Engineer: Which surface does our nanobody cover on this actinomycete polyketide cyclase?

Target: MSDQITVTRTVPASPAQLFALLSTPTRHQEIDSADMLRGVEGATEIGGVGDEFVMNMHNGDLGDYQMRNTVTSFDPDRVIGWAPSMHPIDAKKDTIGDVRAEGHTYTWHLEPEGDGTKVTQVYDWSGVQDQGFRGFFPMLTEDQLADSIEKAGRAASS

Starting nanobody: QVQLQESGGGLVQAGGSLRLSCAASERIVIRYVMGWFRQGPGKEREFAAAILPLSGITYYADSVKGRFTISRDNDKNTVYLQMNSLKPDDTAVYYCAADRGSLQDEGEFEENADYWGQGTQVTVSS

Predicted complex (target, then binder):
């Protein structure tokens, strides 16, 4: 009865290289395994918990929409994570129903391992309060989360 | 009250193909986990396929993986099951189901589904 997916991979990029990439939302398209990201509005670098960035999104069923990402974890070179919410919260209610599309998180844990990093990504929807919205999860597969880690390793070391 | 209506069943020779449709009376296909179950002669009903709302992530029983494809058309509020390389063991009544909850496993889907269709017969002859 898991409300999360956890994926761990080791990549050759250092924790500092990975953290720099993950704290730079304009670079998130480089690790987008689902091809949903279309660009960032607002701050171009994350500086701490509570910071926000708005990502332009595309999905074949929703079309174009926006997600406001609020940083939930920020421990330099070790942990970074955020909670997406639909922006505005009711933007797609004619499509997905009258639900509050919020409450899930993505968190990246970076642990030094040799010259590289043991990366754990936690995709967690246990915090979704709206039961209608919970029915959409998972929205990403384990393979897509693993692919995102591999892409991050390549992008961060280049 | 949501109504689910299956169609497209029939008689087909082994190796053949059929496409089942499940039309919903209300706009639920984009919002619900949609799935197909089947019950063969003398057997318990079993999970065949499901598709998640929004993401379109699909799940298949091992017995049909690679041969069956679930898909949907949100504008028509309809879910499809394309069945290829059919075998006599695929003979069953096929049921469409809809569940608002998160897909944890096939048993919970079957137990918790909000709506079921009446079923459509598929018969595969050798």
């Amino acid at each position: 009865m898991s409300d999360q997916i956890t994926v761990t991979r080791t990549v050759p990029a250092s924790p500092a290289q990975l953290f720099a990439l993950l704290s730079t939302p304009t670079r998130h398209q480089e690790i987008d395994s689902a091809d949903m990201l279309r660009g960032v509005e607002g701050a171009t670098e994350i500086g701490g918990v509570g910071d926000e960035f708005v990502m332009n999104m595309h999905n074949g069923d929703l079309g174009d929409y926006q997600m406001r990402n609020t940083v939930t974890s920020f421990d330099p070179d070790r942990v970074i994570g955020w909670a997406p919410s639909m922006h505005p919260i009711d933007a797609k209610k004619d499509t997905i129903g009258d639900v509050r599309a919020e409450g899930h998180t993505y968190t990246w844990h970076l642990e030094p391992e040799g010259d590289g990093t043991k990366v754990t990504q936690v995709y967690d929807w246990s915090g979704v309060q709206d039961q209608g919205f919970r029915g959409f999860f998972p929205m990403l597969t384990e393979d897509q989360l693993a692919d995102s880690i591999e892409k991050a390793g390549r992008a961060a070391s280049s | 009250q949501v109504q689910l209506q299956e169609s497209g069943g029939g008689l087909v020779q082994a190796g053949g193909s059929l496409r089942l449709s499940c039309a919903a009376s209300e706009r639920i296909v984009i919002r619900y986990v949609m799935g197909w179950f089947r019950q063969g002669p003398g057997k318990e009903r079993e999970f065949a396929a499901a598709i998640l709302p929004l993401s379109g992530i699909t799940y298949y029983a091992d017995s049909v993986k690679g041969r069956f494809t679930i898909s949907r058309d949100n504008d028509k509020n309809t879910v499809y099951l394309q069945m290829n390389s059919l075998k006599p063991d695929d003979t069953a009544v096929y049921y469409c189901a809809a569940d608002r909850g998160s897909l944890q496993d096939e048993g919970e889907f079957e137990e918790n589904a909000d709506y079921w269709g009446q079923g459509t017969q598929v018969t595969v002859s050798s």

Analyst: A largely nonpolar patch formed by target L62, I96, F136, P138 and M139, bordered by acidic D61. Numbered sequentially along the chain, binder L52, P53, L54, S55 and I57 in CDR2 cover much of it, while I30 and R31 in CDR1 meet the region around target T95. All structures and binding effects here are computed, not measured.

Engineer: What happens to complex formation with binder mutations G to A at position 101, S to G at 102 and Q to R at 104?

Analyst: It is predicted to be favoured, and this design becomes the baseline. In CDR3, R104 rests against target M1, which Q104 only grazes, although it also approaches the like-charged target R134. Binder positions 101 and 102 still brush target G135. No single mutation can take the credit.

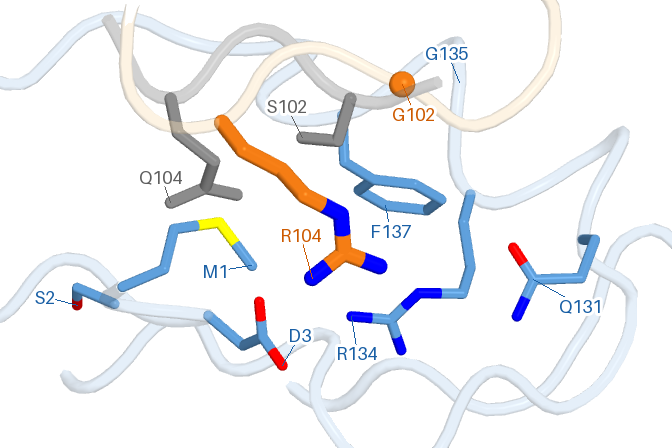
Q to R at 104 and S to G at 102, old side chains gray and new orange, with target M1, R134 and G135 in blue. Each close-up shows one of several predicted models, with close polar atoms joined by dashes; the discussion ignores those that don't recur across predictions.

Engineer: Which binds more tightly, the baseline or a design with L to W at position 54 and S to L at 55?

Analyst: The baseline, by a wide predicted margin. Binder L54 nestles among target L62, I96, F136 and M139, with binder S55 also against that methionine. The variant has no reliable placement, perhaps because the larger side chains crowd this site.

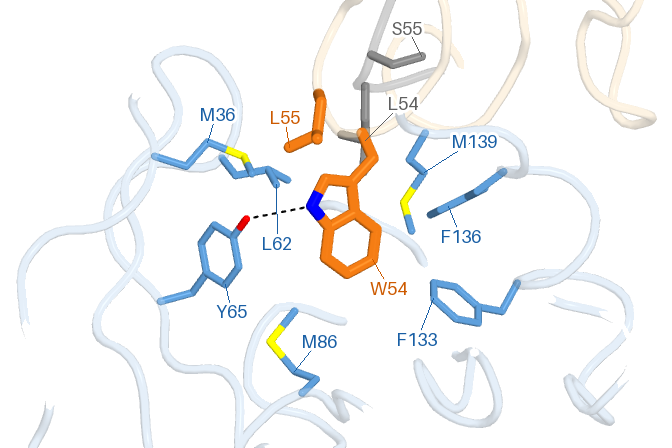
L to W at 54 and S to L at 55, with target L62, F136 and M139.

Engineer: Characterise S to N at position 55 with L to W at 103.

Analyst: Neutral: predicted binding is about the same, so the baseline stays. Binder N55 keeps serine's contact with target M139, and position 103 trades a glancing touch on target M1 for others on F137 and P138. New hydrogen bonds elsewhere bring no evident net benefit.

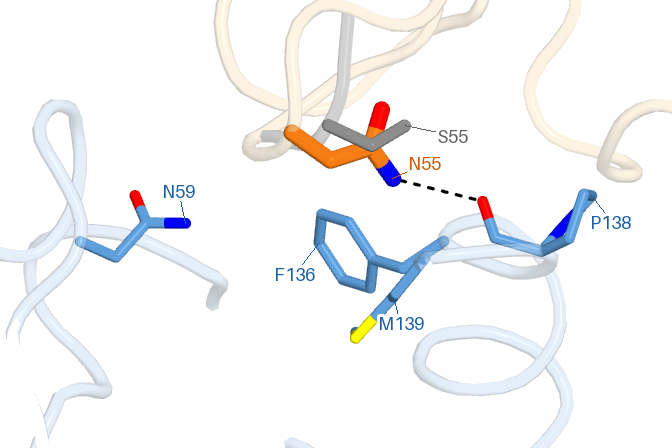
S to N at 55, with target P138 and M139.

Engineer: True or false: I to L at position 57 with L to I at 103 weakens binding.

Analyst: True, it is predicted to bind less well. Binder I57 lies along target P138, M139, L140 and T141, whereas leucine reaches only the two ends. Branching may matter here, though binder position 103 also loses its faint contact.

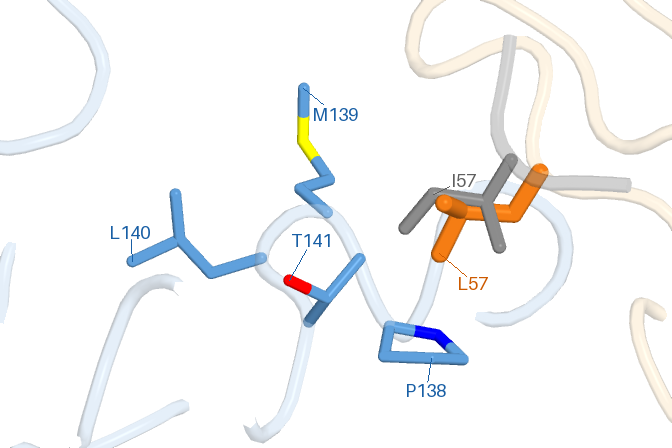
I to L at 57, with target P138 through T141.

Engineer: How do L to K at position 54, S to N at 55 and A to L at 101 change binding?

Analyst: They severely erode predicted binding, leaving no dependable bound structure. Binder N55 is tolerated in an earlier design, so suspicion falls on lysine's charge in the oily site of binder L54, or on added bulk near target G135.

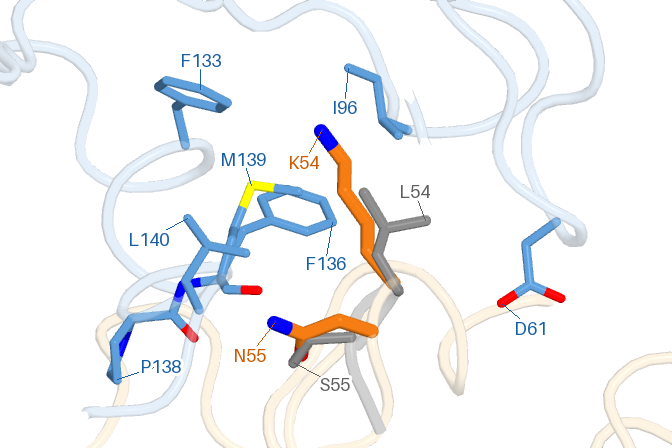
L to K at 54 and S to N at 55, overlaid on the baseline pose, with target I96, F136 and M139.

Engineer: Predict complex formation with L to E at position 54 and R to P at 100.

Analyst: It is predicted to be strongly disfavoured, with no convincing pose. Burying a carboxylate where binder L54 sits is probably costly. Proline also removes the arginine that leans on target G132 and may distort CDR3.

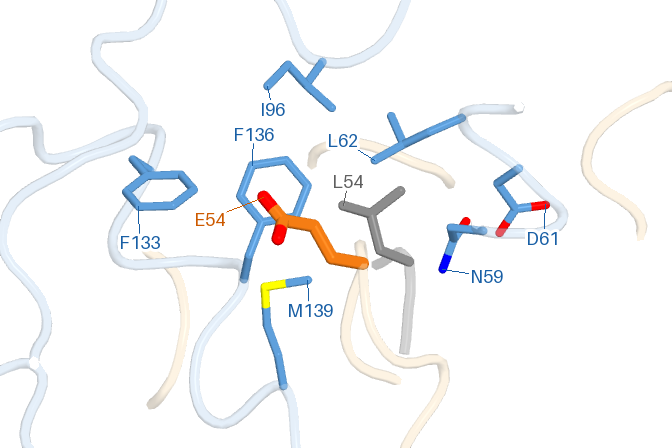
L to E at 54, overlaid on the baseline pose, with target D61, L62 and F136.

Engineer: Compare L to N at position 52, G to S at 102 and E to S at 106 with the baseline.

Analyst: The baseline is expected to bind more tightly. Binder N52 replaces leucine's packing against target P138 with a hydrogen bond to its backbone, which may not repay the cost of shedding water. Binder S102 only skims the target, and position 106 makes no lasting contact either way.

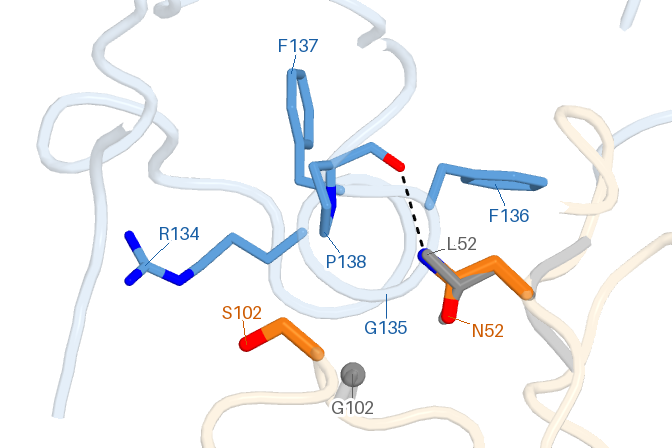
L to N at 52 and G to S at 102, with target G135 and P138.

Engineer: What is the effect of I to N at position 30 with L to M at 54?

Analyst: Very unfavourable: modelled binding suffers greatly. Binder I30 presses against target D61 and T95, while asparagine merely grazes T95 and F136. Binder M54 keeps target L62 and F136 but loses I96 and M139. Thinner packing at both sites is the likely cause.

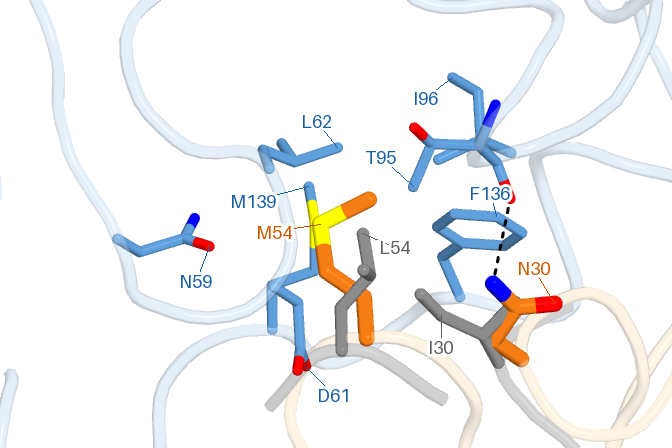
I to N at 30 and L to M at 54, with target L62, T95 and F136.

Engineer: True or false: binding drops with I to F at position 30, G to K at 102 and L to I at 103.

Analyst: True, it is predicted to drop steeply. The ring may not fit where binder I30 meets target D61 and T95, but without a trustworthy pose the cause stays open.

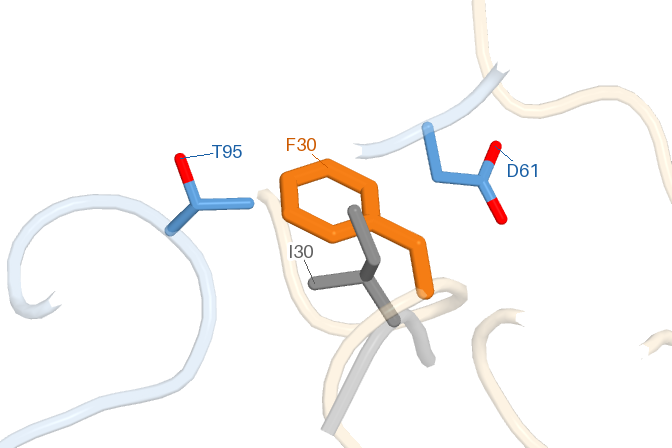
I to F at 30, with target D61 and T95.

Engineer: Briefly, what do I to R at position 30, R to P at 100 and D to S at 105 do?

Analyst: They sharply erode computed binding, and no clear pose emerges. Arginine might seem a partner for target D61, but it replaces isoleucine's compact packing there. Proline near target G132 could equally be responsible.

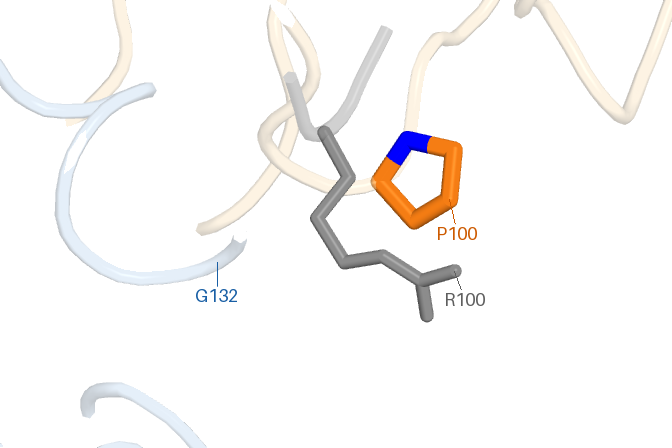
R to P at 100, with target G132.

Engineer: How does complex formation fare with I to M at position 30, Y to S at 59 and G to E at 102?

Analyst: It is predicted to be heavily disfavoured. Binder M30 keeps isoleucine's partners and E102 reaches target G132, but binder positions 52 and 59 both lose touch with target P138. Uncovering that proline may contribute.

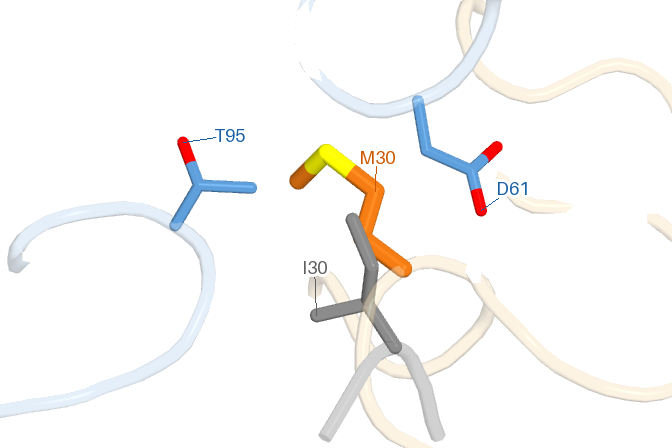
I to M at 30, with target D61 and T95.

Engineer: Which binds more tightly, the baseline or R to K at position 31 with L to I at 52?

Analyst: The variant is predicted to, and it becomes the baseline. Binder K31 keeps target I96 but gives up arginine's hydrogen bonds to the backbone of target D94 and T95. Binder position 52 shifts from target P138 to F136, and binder A101 gains a backbone-to-backbone hydrogen bond with target G135. The loops may seat better, though the two mutations' roles cannot be separated.

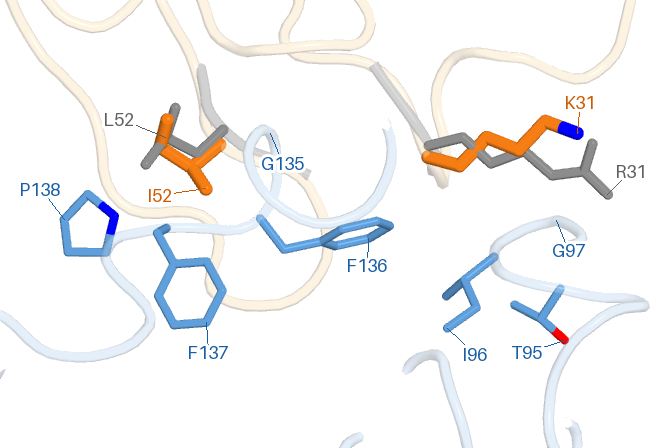
R to K at 31 and L to I at 52, with target I96, F136 and P138.

Engineer: Characterise L to F at position 54 with D to N at 105.

Analyst: Unfavourable: predicted binding suffers badly. Binder F54 retains target L62 and F136 but misses I96, suggesting that a flat ring fits less well than leucine. Binder N105 also loses aspartate's hydrogen bond to the backbone of target M1.

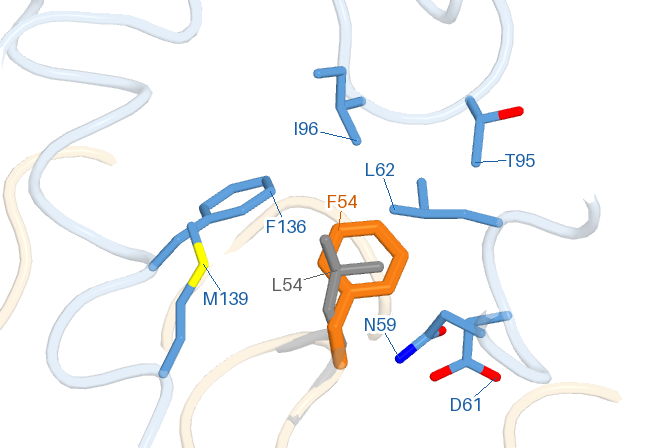
L to F at 54, with target L62, I96 and F136.

Engineer: True or false: I to L at position 57, R to H at 100 and R to F at 104 weaken binding.

Analyst: True, it is expected to bind far less well, and its placement is uncertain. The mutations put at risk binder I57's packing along target P138 to T141 and binder R100's hydrogen bond to the backbone of target I96. Removing the like charge beside target R134 apparently cannot compensate.

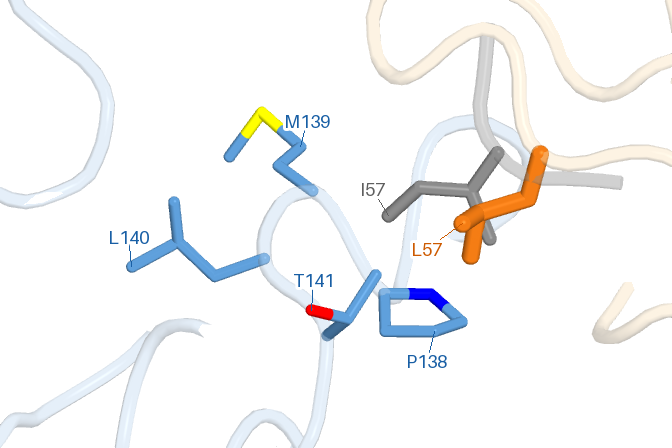
I to L at 57, with target P138 through T141.

Engineer: How do V to L at position 29 and V to I at 33 change binding?

Analyst: They erode it in the prediction. Position 29 makes no consistent contact either way. Binder I33 meets target G135 as valine does, but binder P53 loses its packing there and A101 its hydrogen bond. The extra carbon may wedge these neighbours away.

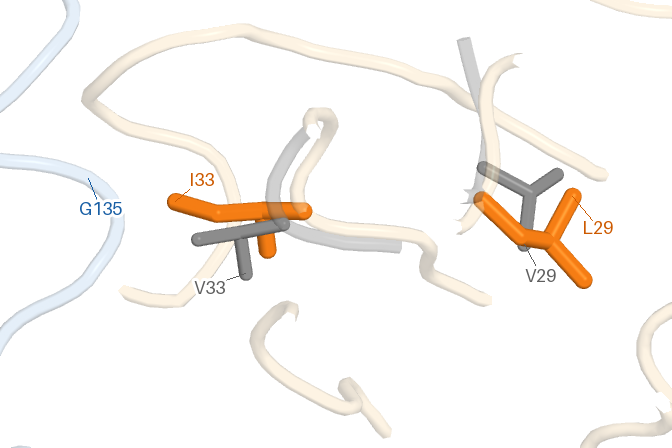
V to L at 29 and V to I at 33, with target G135.

Engineer: Predict complex formation with P to L at position 53, I to N at 57 and D to Y at 105.

Analyst: It is predicted to be strongly disfavoured, with no credible bound arrangement. Binder P53 normally sits on target G135 and F136, binder I57 covers the adjoining loop, and binder D105 bonds to target M1. Disturbing any of these could matter.

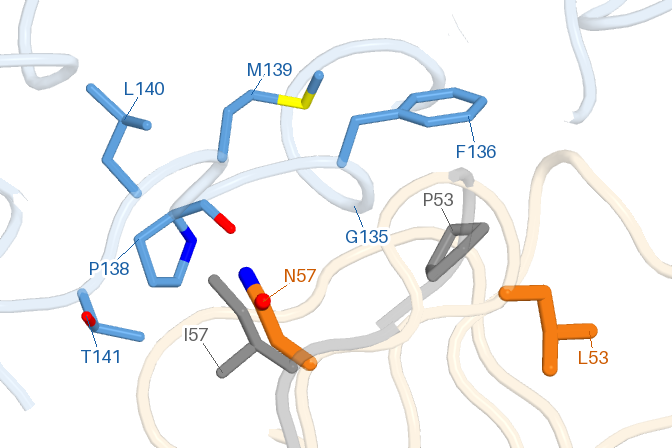
P to L at 53 and I to N at 57, overlaid on the baseline pose, with target F136, P138 and M139.

Engineer: Compare I to T at position 30 plus I to L at 52 with the baseline.

Analyst: The baseline is predicted to bind far more tightly. Binder T30 gains a hydrogen bond to the backbone of target T95 but leaves D61. Binder L52 returns from target F136 to P138, and binder P53 and A101 lose their hold on target G135. That suggests, without proving, that I52 supports those contacts.

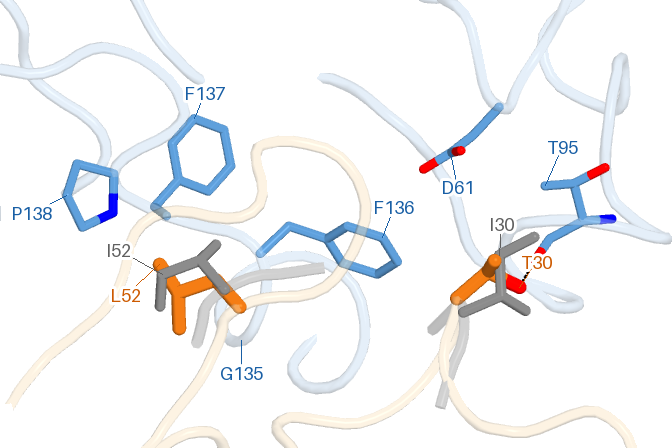
I to T at 30 and I to L at 52, with target T95, F136 and P138.

Engineer: Characterise V to I at position 33 with Y to I at 59.

Analyst: Unfavourable: computed binding suffers. Binder I59 loses tyrosine's packing against target P138. Binder I33 still touches target G135, but the hydrogen bond from binder A101 disappears again, consistent with crowding.

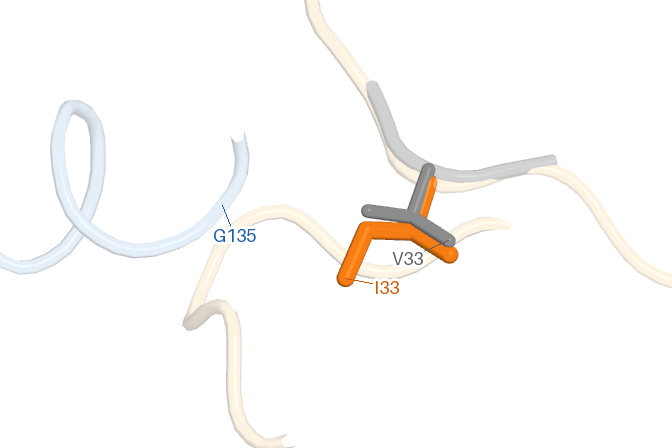
V to I at 33, with target G135.

Engineer: Which design is best overall?

Analyst: The one carrying A101, G102 and R104 together with K31 and I52. It is predicted to bind far better than the start, with moderate confidence in its interface.

Its sequence: QVQLQESGGGLVQAGGSLRLSCAASERIVIKYVMGWFRQGPGKEREFAAAIIPLSGITYYADSVKGRFTISRDNDKNTVYLQMNSLKPDDTAVYYCAADRAGLRDEGEFEENADYWGQGTQVTVSS

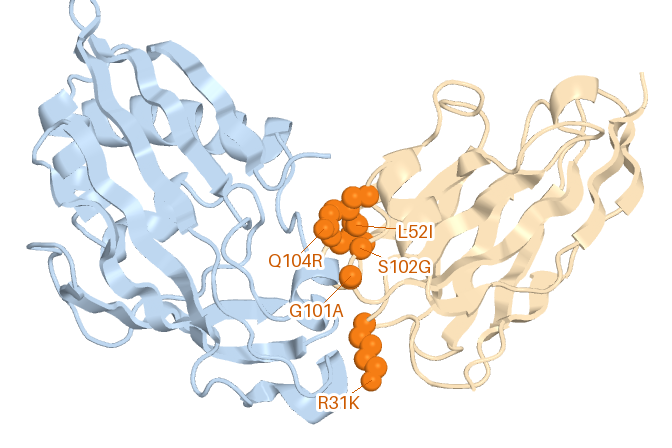
The final complex, target pale blue and binder pale orange, with side chains that differ from the start as orange spheres.

Engineer: What does this target want from a binder?

Analyst: The predictions favour closely fitting aliphatic side chains, though combined mutations make each preference an inference. Binder L54 sits among target L62, I96 and F136, binder I57 follows target P138 to T141, and binder I30 meets target D61 and T95. Binder I52, P53 and a small V33 cover target G135 and F136, leaving room for binder A101's backbone hydrogen bond, while binder Y59 rests its ring on target P138.

Polar contacts complete the site: binder R72 and N74 engage target D61, and binder R100 and D105 bond to the target backbone. The predictions argue against charges or aromatic rings at 54, replacing isoleucine at 30 or 57, extra bulk at 33 and proline at 100. Shape appears to matter as much as hydrophobicity.